The binder covered a surface of a bacterial CdiI immunity protein domain-containing protein made up of several helices, a short loop between two of them, and the C-terminal tail. The starting design was a 63-residue minibinder with two helices joined by a loop. All structures and binding changes described here came from computation, not experiment.

Target sequence: MSDVLALLDVFHRARDLVARPGNDFAWSSWRDGDHALEEIDAIILRLQRGEIPARQAMSILFAPTGPMQELSLSSGWGNRFLGLAEEFDAAIGDAP

Starting binder: MTEAEVKQAIAESFAEIYPSEAEVSFLLGQGYTDDEIPVPRNELARLYRQARRLIKMLLDLQQ

Modelled complex:
């Protein structure tokens, strides 16, 4: 069972990290910071309406192979991302 | 162990998962739902946990 409020908290914290100046997007599959924020904000908007996006759409963002993990490593917040991914797993109630 | 080596090991462990994350992402963009995209959830969960452990080890070595 997914927890909408916990998901919102996780995505807001992820958004804050992605929005920080100084992120290195050169190695991420995201084109730039604006595109990354568009993707995260689309999910936040759905959650704010009480809707839960497709599980795979959310899980891919937190995948260890995904663009946020890549960004976290290139930008120096890898440990914070690992903590967020753990919170995401708890909030969705299951792994992908 | 370098960051490149960890990333390569992770990529190799996911190489046999079908559909791939790219295929899942494409299907989601086409409007398919979770129920219409049959991912191997138990094996994927195991690989996520394994990959995250490897990344944690990498980060610990860099401190």

Each mutant carried one edit to the current lead, the best binder design up to that point.

## Mutant 1: Pro40→Glu

Pro40, early in the binder's second helix, had no stable contact with the target. Pro40→Glu greatly improved predicted affinity and was carried forward. Glutamate made no stable contact either, but the binder's first helix engaged differently: Phe14 gained target Pro64, and Ile17 and Tyr18 gained target Thr65, while contacts with target Ala54, Ala57 and Ile60 lapsed. Proline disrupts helices, so its removal may have let the binder settle into a better pose.

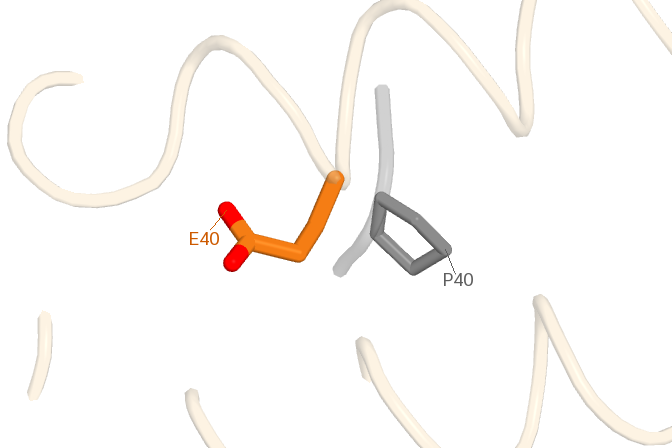
Pro40→Glu, with the old side chain gray and the new one orange; target residues, blue in other close-ups, are too distant to appear. In every panel, a dashed line is a polar contact in that particular model; some don't hold up in repeat predictions, and the text doesn't count them.

## Mutant 2: Leu44→Tyr

Leu44, in the binder's second helix, only grazed target Gln56. The Leu44→Tyr mutant showed much poorer predicted binding. Tyrosine found no stable partner, and binder Ile17 and Tyr18 lost target Thr65. The bulky ring may have disturbed how the binder's helices sat together.

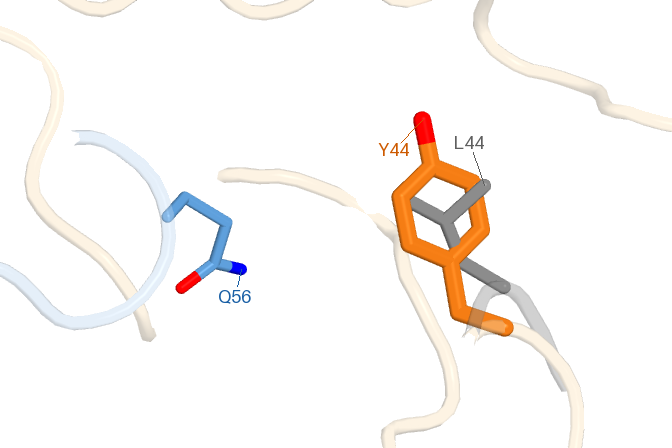
Leu44→Tyr beside target Gln56.

## Mutant 3: Thr33→Ser

Thr33, in the binder's loop, made no lasting target contact. After Thr33→Ser, modelled binding moved neither up nor down appreciably. Serine was equally unengaged, suggesting that the lost methyl group mattered little.

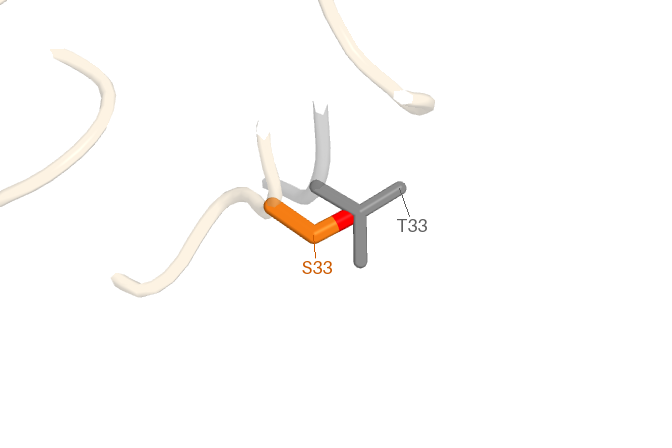
Thr33→Ser, with no target residue near enough to draw.

## Mutant 4: Tyr18→Asn

Tyr18, in the binder's first helix, rested against target Thr65. Tyr18→Asn was predicted to leave the binder about level with the current lead. The smaller asparagine only brushed that threonine, so the ring's contact appeared dispensable.

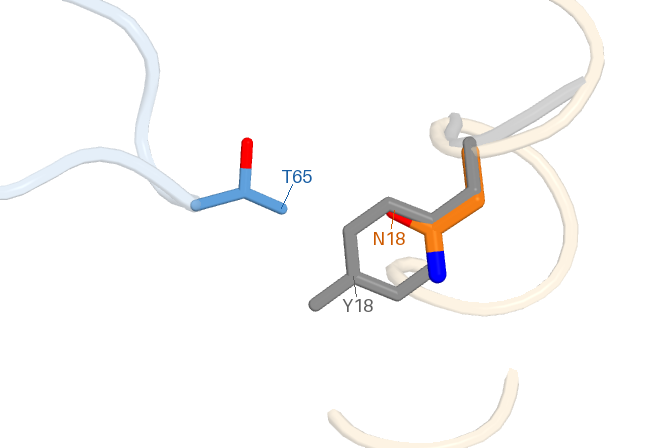
Tyr18→Asn beside target Thr65.

## Mutant 5: Tyr18→His

The current lead still had Tyr18 against target Thr65. Tyr18→His left predicted affinity essentially as it was. Histidine, like asparagine, made only a glancing contact, again implying that close packing here added little.

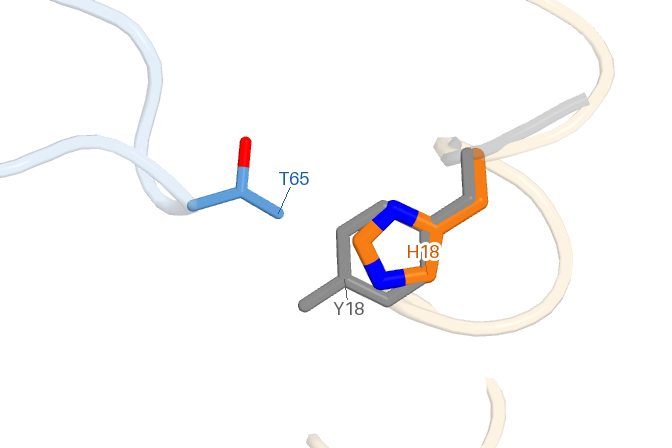
Tyr18→His beside target Thr65.

## Mutant 6: Met57→Glu

Met57, late in the binder's second helix, had no consistent target partner. The Met57→Glu mutant showed roughly unchanged computed binding. Glutamate also stayed off the target, which probably explained why the added charge was tolerated.

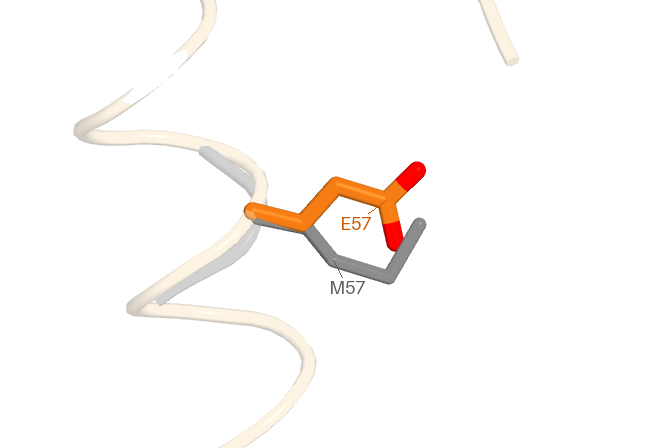
Met57→Glu, with no target residue near enough to draw.

## Mutant 7: Arg52→Thr

Arg52, in the binder's second helix, hydrogen-bonded to the backbone of target Phe62, lay against target Leu82 and Ala85, and formed a salt bridge with target Asp89. After Arg52→Thr, modelled binding moved downward. Threonine merely skimmed target Pro64 and Leu82, and the binder also lost contacts with target Arg55 and Gln56. A short, neutral side chain presumably could not replace arginine's reach or charge.

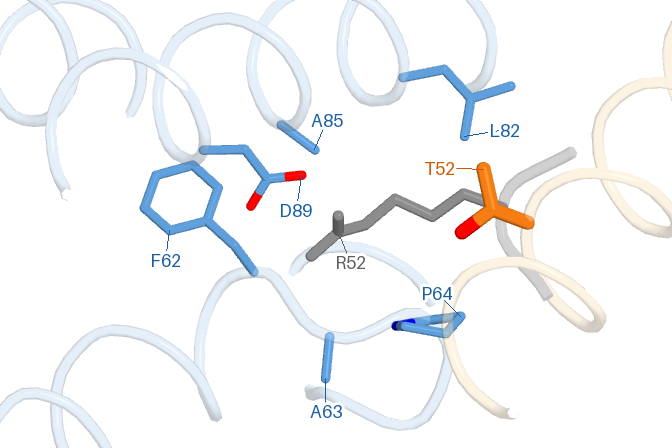
Arg52→Thr with target Phe62, Pro64, Leu82, Ala85 and Asp89.

## Mutant 8: Tyr48→Arg

Tyr48, midway along the binder's second helix, covered target loop residues Ala63 and Pro64. Tyr48→Arg was predicted to leave the binder about as good as the current lead. Arginine kept these contacts, its long aliphatic stem plausibly standing in for the ring.

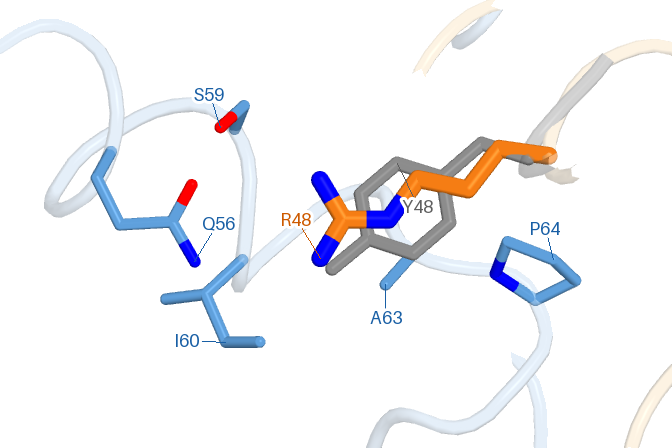
Tyr48→Arg with target Gln56, Ser59, Ile60, Ala63 and Pro64.

## Mutant 9: Ile17→Lys

Ile17, in the binder's first helix, leaned on target Thr65. Ile17→Lys sharply weakened predicted affinity. The mutant could not be placed reliably on the target, so its contacts were unknown. Putting a charge where a hydrophobic side chain had packed may have been costly.

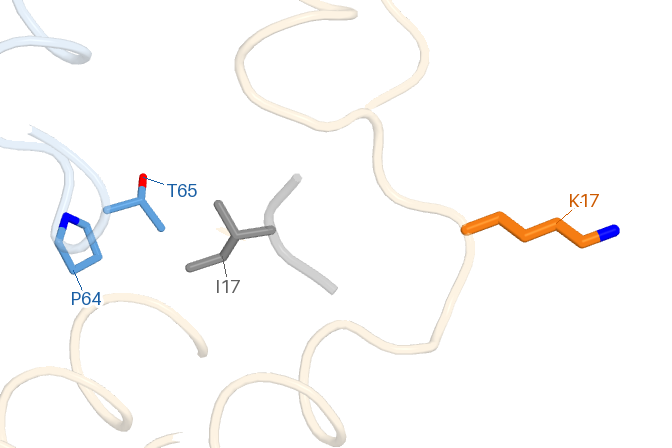
Ile17→Lys, overlaid on the current lead's pose, with target Pro64 and Thr65.

## Mutant 10: Ile55→Thr

Ile55, in the binder's second helix, touched target Gln69 and Leu82. The Ile55→Thr mutant showed little change in predicted binding. Threonine hydrogen-bonded to target Gln69 and met target Leu73 and Leu82, while binder Tyr48 gained a hydrogen bond to target Gln56. The polar gains may have offset the loss of hydrophobic bulk.

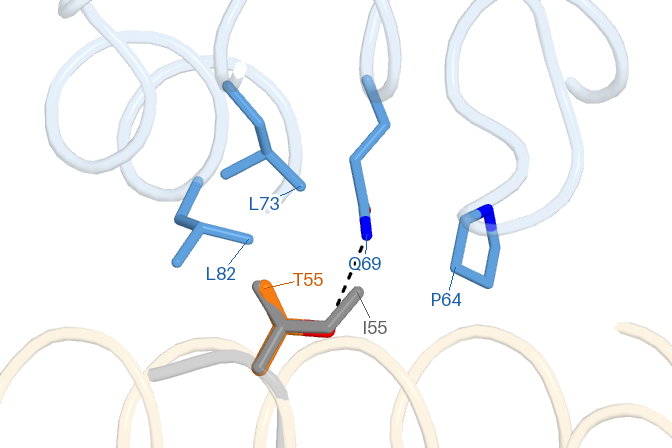
Ile55→Thr with target Pro64, Gln69, Leu73 and Leu82.

## Mutant 11: Ser20→Ala

Ser20, in the binder's first helix, lacked any persistent target contact. After Ser20→Ala, modelled binding stayed about level. Alanine gained no contact, and the hydroxyl seemed unnecessary.

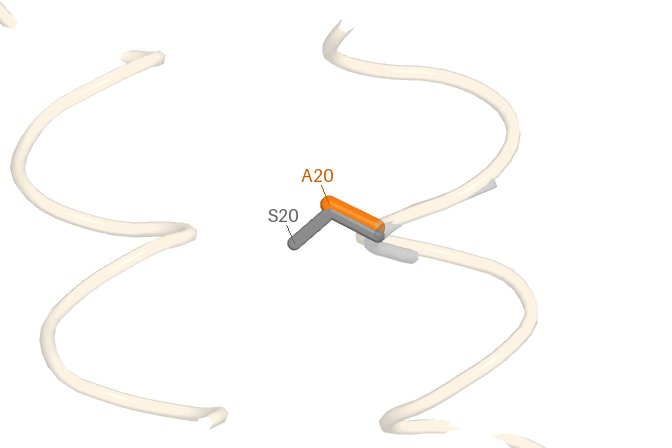
Ser20→Ala, with no target residue near enough to draw.

## Mutant 12: Arg49→Phe

Arg49, in the binder's second helix, lay against the target's last residue, Pro96. Arg49→Phe was predicted to make a far poorer binder than the current lead. No dependable bound structure emerged to explain this. A positive side chain may suit the nearby target Asp89 and Asp94 better than a nonpolar ring does.

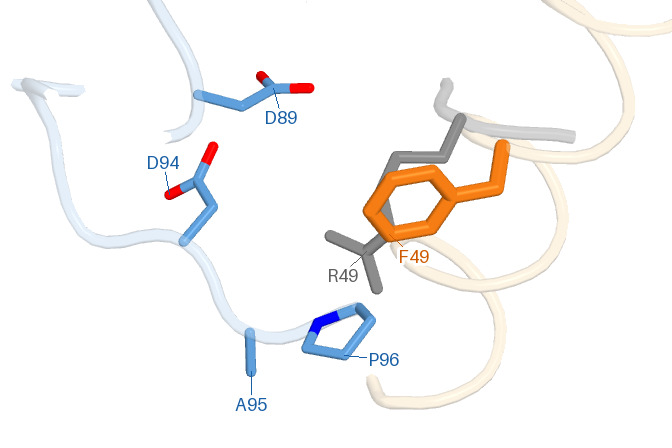
Arg49→Phe with target Asp89, Asp94, Ala95 and Pro96.

## Mutant 13: Arg41→Leu

Arg41, early in the binder's second helix, formed a salt bridge with target Asp94 but also pressed against the like-charged target Arg55. Arg41→Leu improved predicted affinity, and this mutant became the current lead. Binder Leu41, Pro38 and Asn42 now met target Ala95, with Asn42 hydrogen-bonding to its backbone, while binder Arg49 lost target Pro96. Relief of charge repulsion and a new hold on the tail probably outweighed the lost salt bridge.

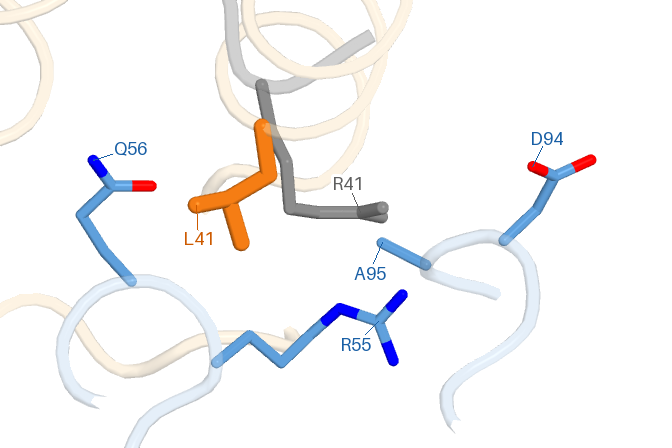
Arg41→Leu with target Arg55, Gln56, Asp94 and Ala95.

## Mutant 14: Pro38→Ser

Pro38, at the start of the binder's second helix, now touched target Ala95. The Pro38→Ser mutant showed about the same computed binding and was not kept. Serine preserved that contact and hydrogen-bonded to the backbone of target Pro96. Such a bond at a chain end may gain little over bonding to water.

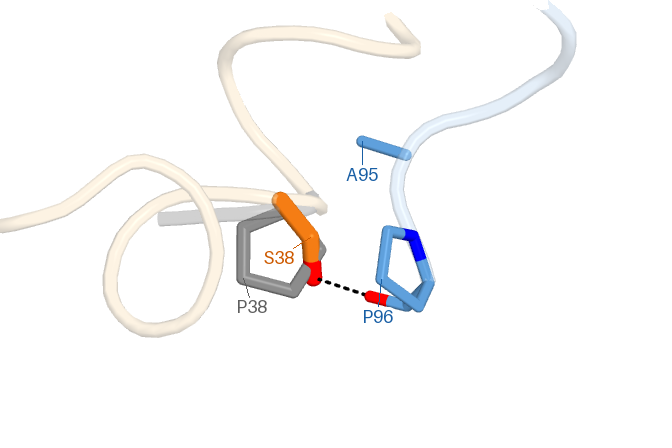
Pro38→Ser with target Ala95 and Pro96.

## Mutant 15: Leu44→Ser

Binder Leu44 still made only marginal contact with target Gln56. After Leu44→Ser, modelled binding moved steeply downward. Serine grazed the same residue, but binder Pro38, Leu41 and Asn42 lost interactions with target Ala95. Since both a larger and a smaller, more polar replacement fared badly, leucine's size and hydrophobicity probably supported the binder's own shape.

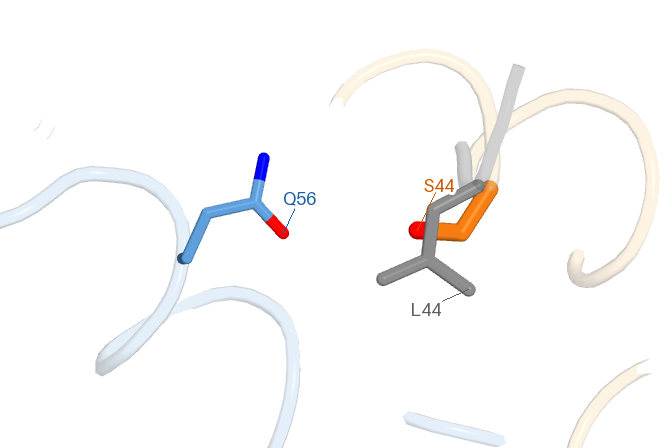
Leu44→Ser beside target Gln56.

## Mutant 16: Val24→Arg

Val24, in the binder's first helix, sat against target Gln56. Val24→Arg was predicted to leave the binder poorer than the current lead. Arginine retained that contact, but binder Tyr48 lost its hydrogen bond to the same glutamine, and binder Asp34 and Arg52 lost packing against target Arg55 and Pro64, respectively. The long, charged side chain may have unsettled the surrounding interface.

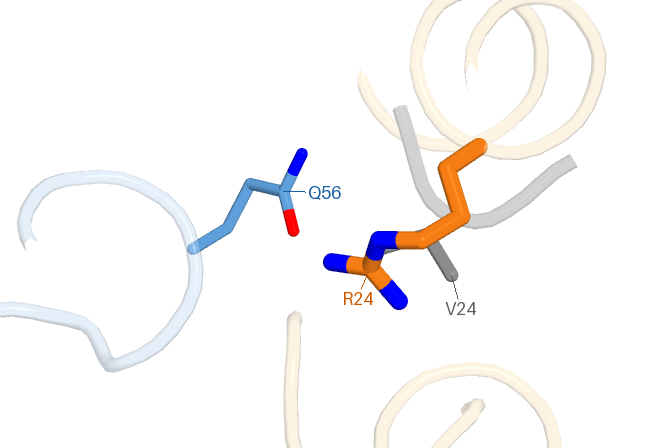
Val24→Arg beside target Gln56.

## Mutant 17: Arg52→Met

Binder Arg52 still bonded to target Asp89 and the Phe62 backbone, and touched target Pro64, Leu82 and Ala85. Arg52→Met greatly weakened predicted affinity. Methionine nestled among target Ala63, Pro64, Phe81 and Leu82 without the salt bridge or hydrogen bond, and binder Lys56 lost its hydrogen bond to target Asn79. Together with the threonine result, this suggested that arginine's charged tip mattered more than nonpolar packing.

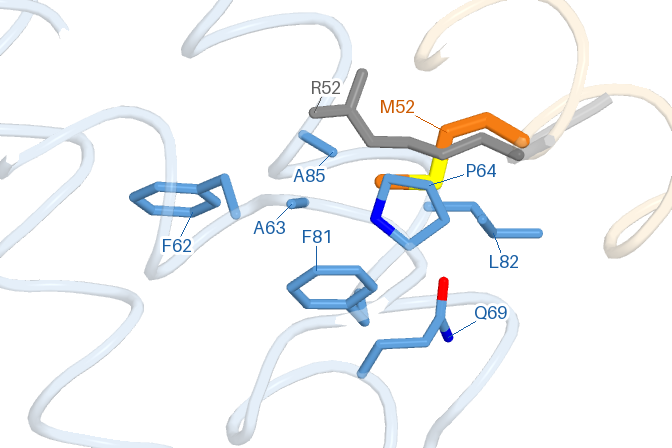
Arg52→Met with target Phe62, Ala63, Pro64, Phe81, Leu82 and Ala85.

## The resulting design

The best design overall was mutant 13, which combined Pro40→Glu and Arg41→Leu. It was predicted to bind far better than the starting design, through a confidently modelled interface.

Final binder: MTEAEVKQAIAESFAEIYPSEAEVSFLLGQGYTDDEIPVELNELARLYRQARRLIKMLLDLQQ

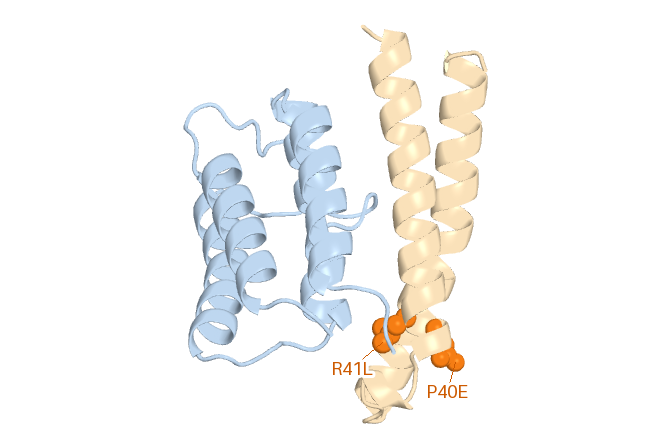
The final complex, with the target pale blue, the binder pale orange, and the edited side chains Glu40 and Leu41 as orange spheres.

On the binder's second helix, the predictions favored arginine at 52, reaching target Asp89 and the Phe62 backbone, and arginine over phenylalanine at 49 near the same acidic region. They preferred leucine to a positive charge at 41 beside target Arg55. They also favored glutamate over proline at 40, and leucine at 44, although these positions had little direct contact with the target.

On the first helix, the predictions favored branched hydrophobic side chains at 17 and 24, against target Thr65 and Gln56, respectively. Binder positions 18, 38, 48 and 55 touched the target but tolerated the replacements tried, as did the noncontacting 20, 33 and 57. The changes to avoid, by these predictions, were long positive side chains at 17 or 24, a bulky ring or small polar residue at 44, and loss of arginine at 49 or 52.